Mutating a nanobody against a DUF1318 protein

The target, a DUF1318 domain-containing protein from Alphaproteobacteria: MKRMMALAGVFLLLSAPAMAQNMTPRGWDGLDDAKVQGLVGERYDGYVAPVREDVPQDMLPSIESINNERLERYEAIAERNRLELQAVQGLAGEKLIEMTPEGQYVMPQEGQWVRKNNNSHP

The starting nanobody: DVQLVESGGGLVQAGGSLRLSCAASGFTFSRFIMYWGRQAPGKGREWVSGIGGKGRYTAYASSVKGRFTISRDNAKNTLYLQMNNLKPEDTALYYCVKIANDDDINLFDDDPNDYWGQGTQVTVSS

The two are predicted to dock like this:
């Protein structure tokens, strides 16, 4: 598998104030902002993706970095628990979609982006 | 207040079947992944099976795959575990578990924000 470069590099796990800060590192800090702007969304299989083809190209390495971290985590869960990777991916995707705030984009089934709405049916 | 009330346990001979139920209240049931966990005498807790909030995805521990079936009825806020071909090794206290909705991907791991019920005893005699 050809890896895209993570030239965003690391930086900075250090911008944490001592208060109600995120307690776990999340890789790309701009993910939440990108979701709020409608540029990136959560897929049914537990990965993030651009909602539109015209997202800024400098976001793509960050998206790939997040997805590589997620894949490694899903593989570890599957191996440790003797599960199929697809079951782990599907459960994670459903959890992450459920946590997505109203108005942000999700892909609850392949190929269809929708805005999250807690009152509508799929 | 979250409540998970398990029922349906009991004493059964090896090769037999039981169906466990878990009545859930105090949260929007369909929004949460649910697990069954168990704890055998003198052992740590282990997961048994999991099911997504919509019932679309399921997972099973290898020791129970093919014998146990997890399901849920979101209209009744109830989680089920059908256990067939029971073995003495299945003897345990069985717990219904509500998986926390957070952005931490700790599926099938201990998470202090997960909520465990009080459990229902299953005893399989040889």
């Amino acid at each position: 598998m050809k890896r895209m470069m993570a030239l965003a590099g690391v930086f900075l796990l250090l911008s944490a104030p001592a208060m109600a800060q995120n307690m776990t590192p999340r890789g790309w800090d701009g993910l939440d902002d990108a979701k709020v702007q409608g540029l990136v969304g959560e897929r049914y299989d537990g990965y993030v993706a651009p909602v539109r083809e015209d997202v800024p190209q400098d976001m793509l390495p960050s998206i790939e970095s997040i997805n590589n971290e997620r894949l490694e985590r899903y593989e570890a869960i599957a191996e440790r628990n003797r599960l199929e990777l697809q079951a782990v991916q599907g459960l994670a995707g459903e959890k992450l979609i459920e946590m997505t705030p109203e108005g942000q984009y999700v892909m609850p089934q392949e190929g269809q982006w929708v805005r999250k709405n807690n009152n509508s049916h799929p | 207040d979250v409540q998970l009330v398990e029922s349906g346990g009991g004493l059964v001979q090896a090769g037999g079947s039981l169906r466990l139920s878990c009545a859930a209240s105090g949260f929007t049931f369909s929004r949460f992944i649910m697990y069954w966990g168990r704890q055998a005498p003198g052992k740590g807790r282990e997961w048994v099976s999991g099911i997504g909030g919509k019932g679309r995805y399921t997972a099973y521990a290898s020791s129970v795959k093919g014998r146990f079936t997890i399901s849920r009825d979101n209209a009744k806020n109830t989680l089920y575990l059908q256990m067939n071909n029971l073995k003495p090794e299945d003897t345990a206290l069985y717990y219904c578990v509500k998986i926390a909705n957070d952005d931490d991907i700790n599926l099938f791991d201990d998470d202090p924000n997960d909520y465990w019920g009080q459990g229902t005893q299953v005893t399989v005699s040889s």

The site is mostly helical. The target's Y74, I77, L91, A92, L96 and M99 offer hydrophobic surface, among the charged R73, E94, K95 and E98. Both chains are numbered sequentially, without antibody numbering. Every structure and outcome here is a model's prediction, unverified by experiment. Each candidate mutates the baseline, the best nanobody so far.

Candidate 1. Do R to D at position 31 (CDR1) and Y to E at position 57 (CDR2) cost us any binding? Prediction: yes, binding weakens. Binder R31 forms a salt bridge with target E98, whereas D31 brings like charges together. E57 keeps the tyrosine's packing on target G90 and L91. Repulsion is a plausible cause, though neither mutation is tested alone.

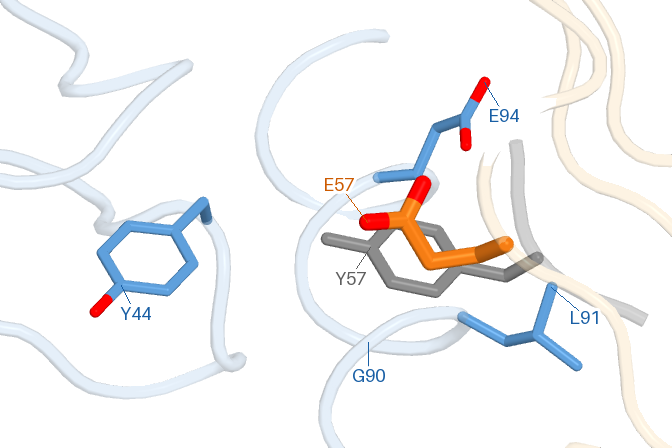
Y to E at position 57 near target G90, L91 and E94, with the old side chain gray, the new one orange and target residues blue. Here and below, any dashes link polar atoms that lie close in one sampled model; only those that persist from model to model count as bonds in the text.

Candidate 2. With D to E at position 102 (CDR3), does the nanobody bind more tightly? Prediction: no, far more weakly. The aspartate pairs with target K95; glutamate yields no reliable complex. The charge is unchanged, so the extra length may be what matters.

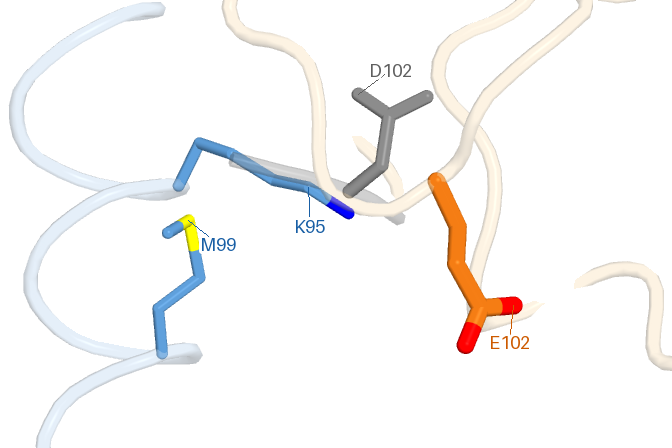
D to E at position 102, with target K95 and M99.

Candidate 3. How do G to R at position 52 (CDR2) and D to P at position 104 (CDR3) affect the bound state? Prediction: it is greatly destabilised. Binder G52 grazes target L91 and E94, and D104 makes a backbone hydrogen bond with target K95. The variant cannot be placed confidently; arginine's bulk or proline's rigidity could be responsible.

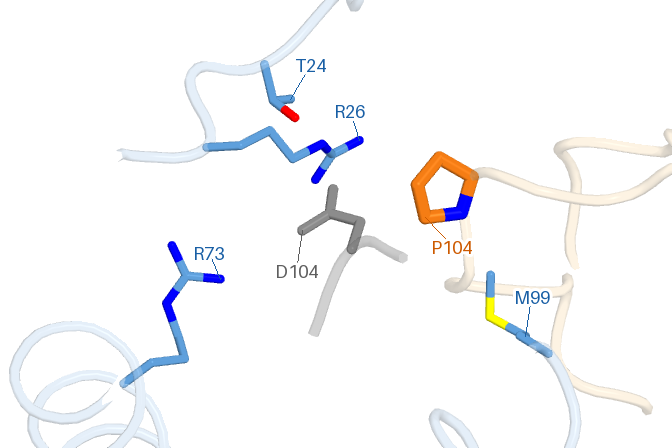
D to P at position 104, overlaid on the baseline pose near target R73 and M99.

Candidate 4. Is Y to W at position 57, with N to F at position 101 (CDR3), affinity-enhancing, affinity-reducing or affinity-neutral? Prediction: strongly affinity-reducing. The original residues rest against target G90 and L91, and against M99, respectively. No dependable pose emerges, perhaps because one or both larger side chains lack room.

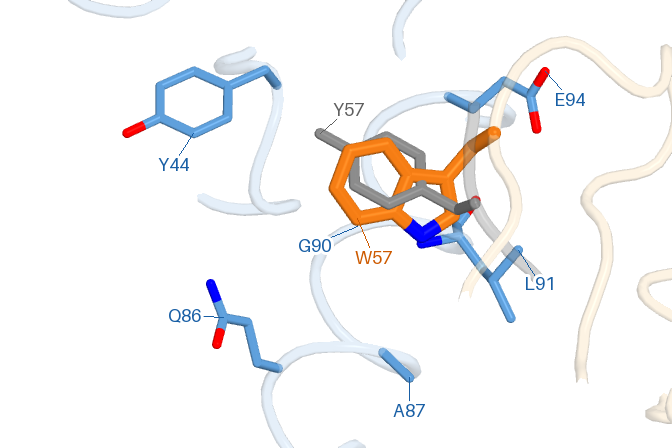
Y to W at position 57, with target G90, L91 and E94.

Candidate 5. Does A to K at position 100 (CDR3) improve recognition of the target? Prediction: yes, greatly, and this becomes the baseline. Alanine's backbone hydrogen bond to target K95 goes, and lysine finds no lasting partner. The pose shifts: binder S62 gains a backbone hydrogen bond with target R82 and binder F108 reaches target I77, while binder W47 loses contacts. The benefit seems indirect.

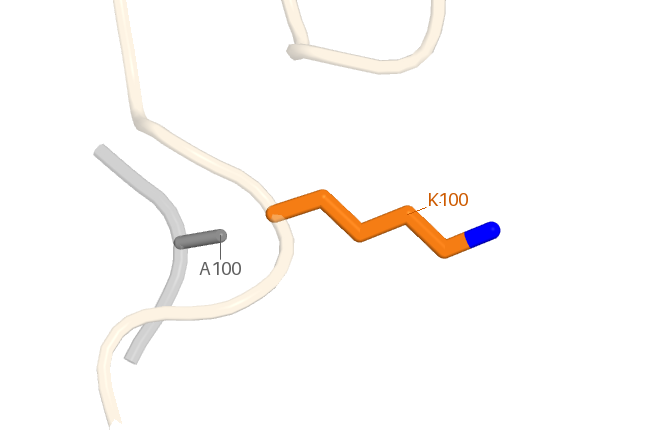
A to K at position 100, with the old binder overlaid on the new pose and no target residue near enough to draw.

Candidate 6. D to P at position 104, on its own, would impair recognition: true? Prediction: true, severely. In this baseline, D104 has a salt bridge to target R73 as well as its backbone bond to K95. Proline lacks both charge and a backbone NH, which may explain why no convincing complex forms.

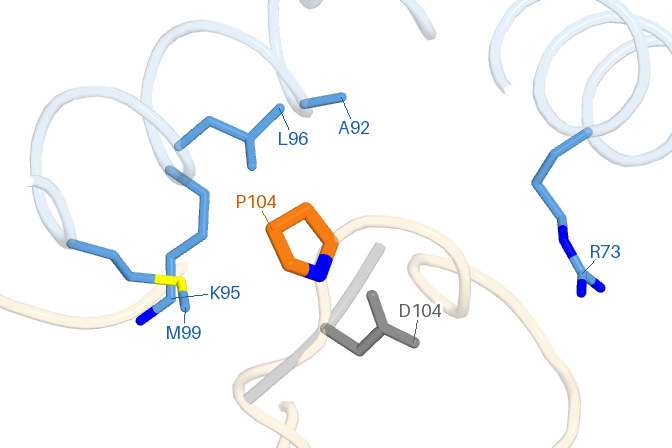
D to P at position 104, with target R73, K95 and L96.

Candidate 7. Does F to Q at position 108 (CDR3) cost us binding? Prediction: yes, heavily. Phenylalanine nestles against target I77, L83 and L91. Glutamine leaves the pose uncertain, suggesting that this hydrophobic patch needs a nonpolar partner.

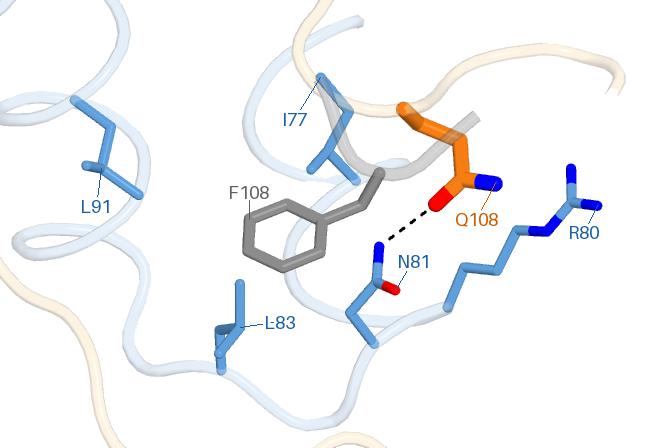
F to Q at position 108, with target I77, L83 and L91.

Candidate 8. Do I to D at position 33 (CDR1) and L to M at position 107 (CDR3) tighten binding? Prediction: no, it is much weaker. Binder I33 lies against target K95, and L107 against target L91 and A92. No trustworthy pose remains, and either mutation might disrupt that packing.

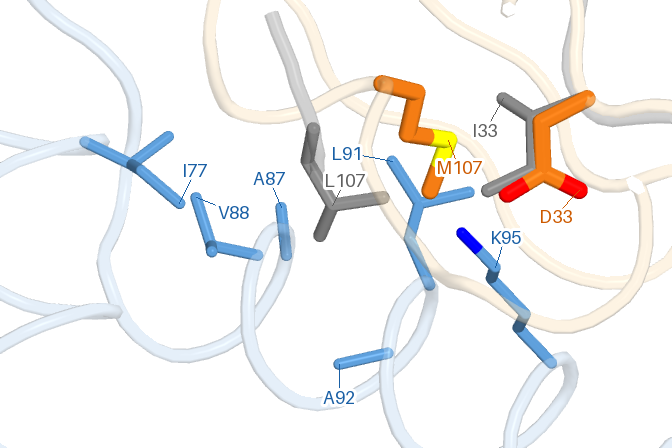
L to M at position 107 and I to D at position 33, overlaid on the baseline pose near target L91, A92 and K95.

Candidate 9. What do I to D at position 99 (CDR3) and D to P at position 104 do to the bound state? Prediction: they stabilise it, and both are carried forward. Binder I99 has no steady partner, but D99 forms a salt bridge with target K95. P104 trades the aspartate's polar contacts for packing on target L96 and M99, while the backbones of binder D103 and N106 now bond to target K95. The same proline alone is harmful in candidate 6, so D99 apparently makes it workable.

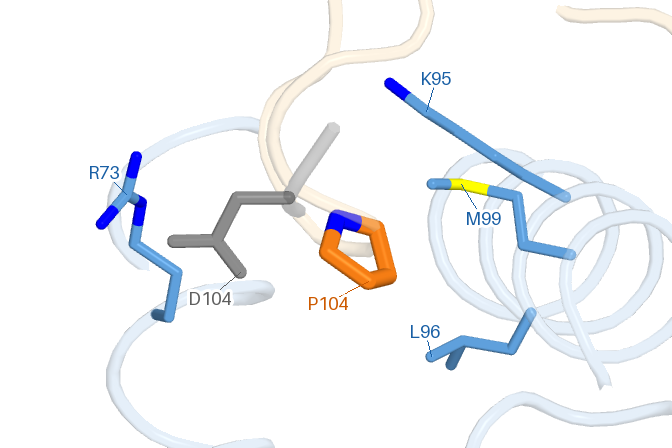
D to P at position 104, with target K95, L96 and M99.

Candidate 10. How would you categorise the effect on affinity of Y to A at position 57 with I to L at position 105 (CDR3)? Prediction: affinity-enhancing, so both join the baseline. Alanine still touches target G90 and L91, and its backbone bonds to target E94, as those of binder G55 and R56 now do. Leucine adds target R70 to isoleucine's contacts with R73, Y74 and L96. Removing the ring may let CDR2 settle closer, but the credit cannot be divided.

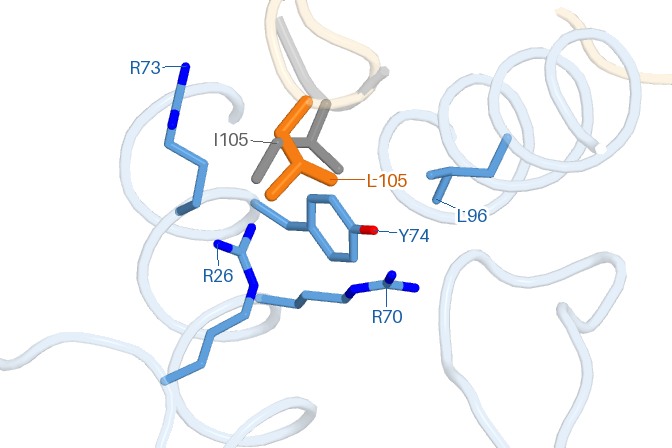
I to L at position 105, with target R70, R73, Y74 and L96.

Candidate 11. Do D to P at position 99 and F to Y at position 108 improve recognition? Prediction: no, it worsens sharply. Proline gives up the salt bridge to target K95, although binder D102 gains one. Tyrosine leaves target L83 and L91 and only brushes I77, R80 and N81, perhaps because its hydroxyl suits the patch poorly. Either loss could matter.

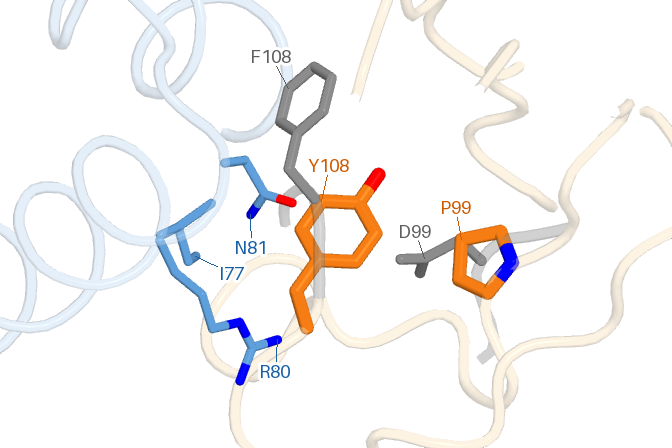
F to Y at position 108 and D to P at position 99, with the old binder overlaid on the new pose near target I77, R80 and N81.

Candidate 12. I to D at position 33 with A to S at position 57 would impair recognition: true? Prediction: true. Serine adds hydrogen bonds to target G90 and E94. However, aspartate abandons isoleucine's packing on target L91 and K95, and binder R31 loses target E98. Those losses probably outweigh the new bonds.

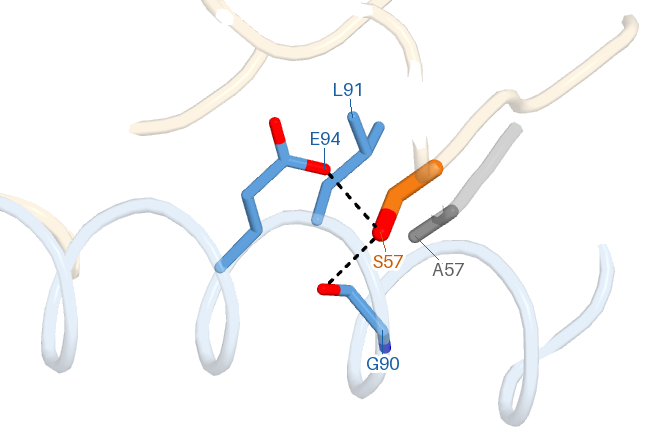
A to S at position 57, with target G90, L91 and E94.

Candidate 13. Do G to S at position 53 (CDR2) and D to E at position 109 (CDR3) cost us binding? Prediction: no, binding holds, and the baseline stays. Serine keeps glycine's backbone bond to target E94 and adds a hydrogen bond to E98, while binder L105 loses target L96. Neither acid at 109 has a steady partner here.

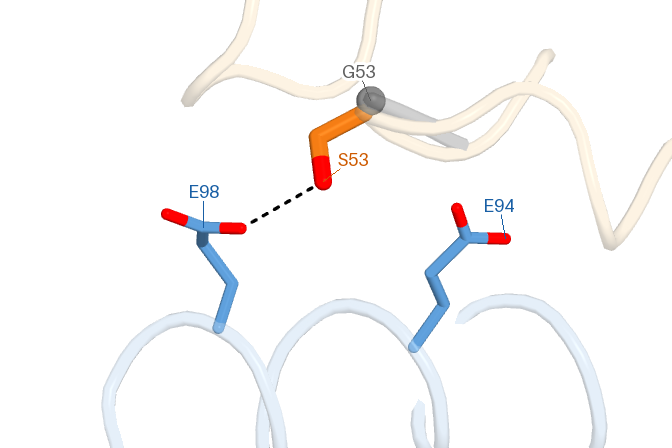
G to S at position 53, with target E94 and E98.

Candidate 14. Does P to Y at position 104 give tighter binding than the baseline? Prediction: no, it is essentially unchanged, and proline stays. Tyrosine keeps target L96, leaves M99 and reaches W28, R70 and Y74. Binder L105 loses those last two, so the ring seems largely to take over its neighbour's contacts.

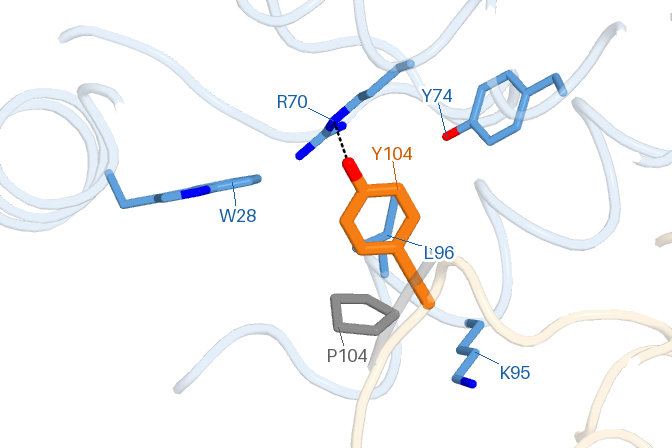
P to Y at position 104, with the old binder overlaid on the new pose near target W28, R70, Y74 and L96.

Candidate 15. How do R to I at position 56 (CDR2) and D to E at position 109 affect the bound state? Prediction: it is about as stable, and neither is kept. Isoleucine preserves arginine's packing and backbone bond with target E94, suggesting that the charge is dispensable. E109 reaches target R80.

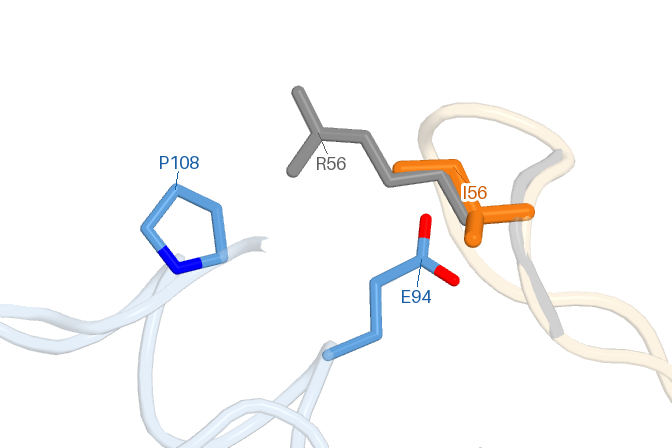
R to I at position 56, with target E94 and P108.

Candidate 16. Is D to E at position 109, alone, affinity-enhancing, affinity-reducing or affinity-neutral? Prediction: affinity-neutral, so the baseline stands. Glutamate forms a salt bridge with target R80 that the baseline's aspartate lacks. The contacts do not explain why this brings no gain.

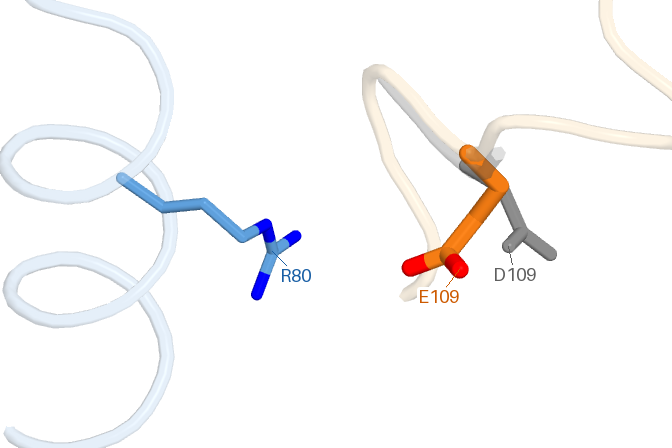
D to E at position 109, with target R80.

The best design is candidate 10, predicted to bind far better than the start. It carries A57, D99, K100, P104 and L105.

Its sequence: DVQLVESGGGLVQAGGSLRLSCAASGFTFSRFIMYWGRQAPGKGREWVSGIGGKGRATAYASSVKGRFTISRDNAKNTLYLQMNNLKPEDTALYYCVKDKNDDPLNLFDDDPNDYWGQGTQVTVSS

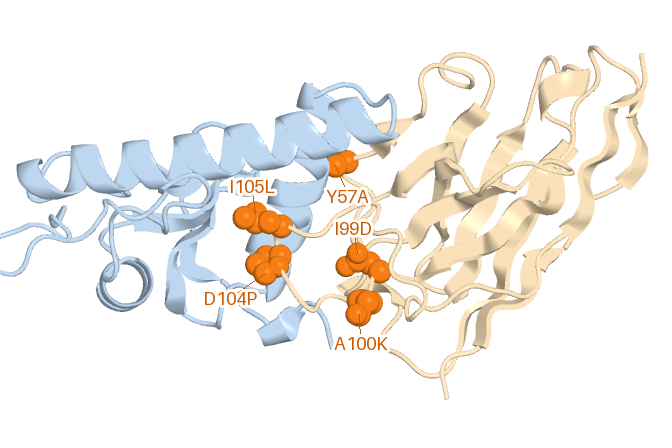
The final complex, with the target pale blue, the nanobody pale orange and mutated side chains as orange spheres.

What does this target want? The predictions favor nonpolar side chains at binder positions 33, 107 and 108 around target L91, especially phenylalanine at 108, and leucine at 105 against target Y74 and L96. They favor complementary charges: binder D99 with target K95, D103 with target R73, and R31 and K54 with target E98. They also favor lysine at 100, apparently indirectly, and a CDR2 whose backbone bonds to target E94, with alanine at 57. With D99 present, position 104 accepts proline or tyrosine.

They argue against glutamate at 102, polar replacements at 108 and proline at 104 without D99. Acids at 31 or 33 also look unwise, though these are tested only alongside other mutations. Extra polar contacts from positions 53 and 109 bring no predicted gain.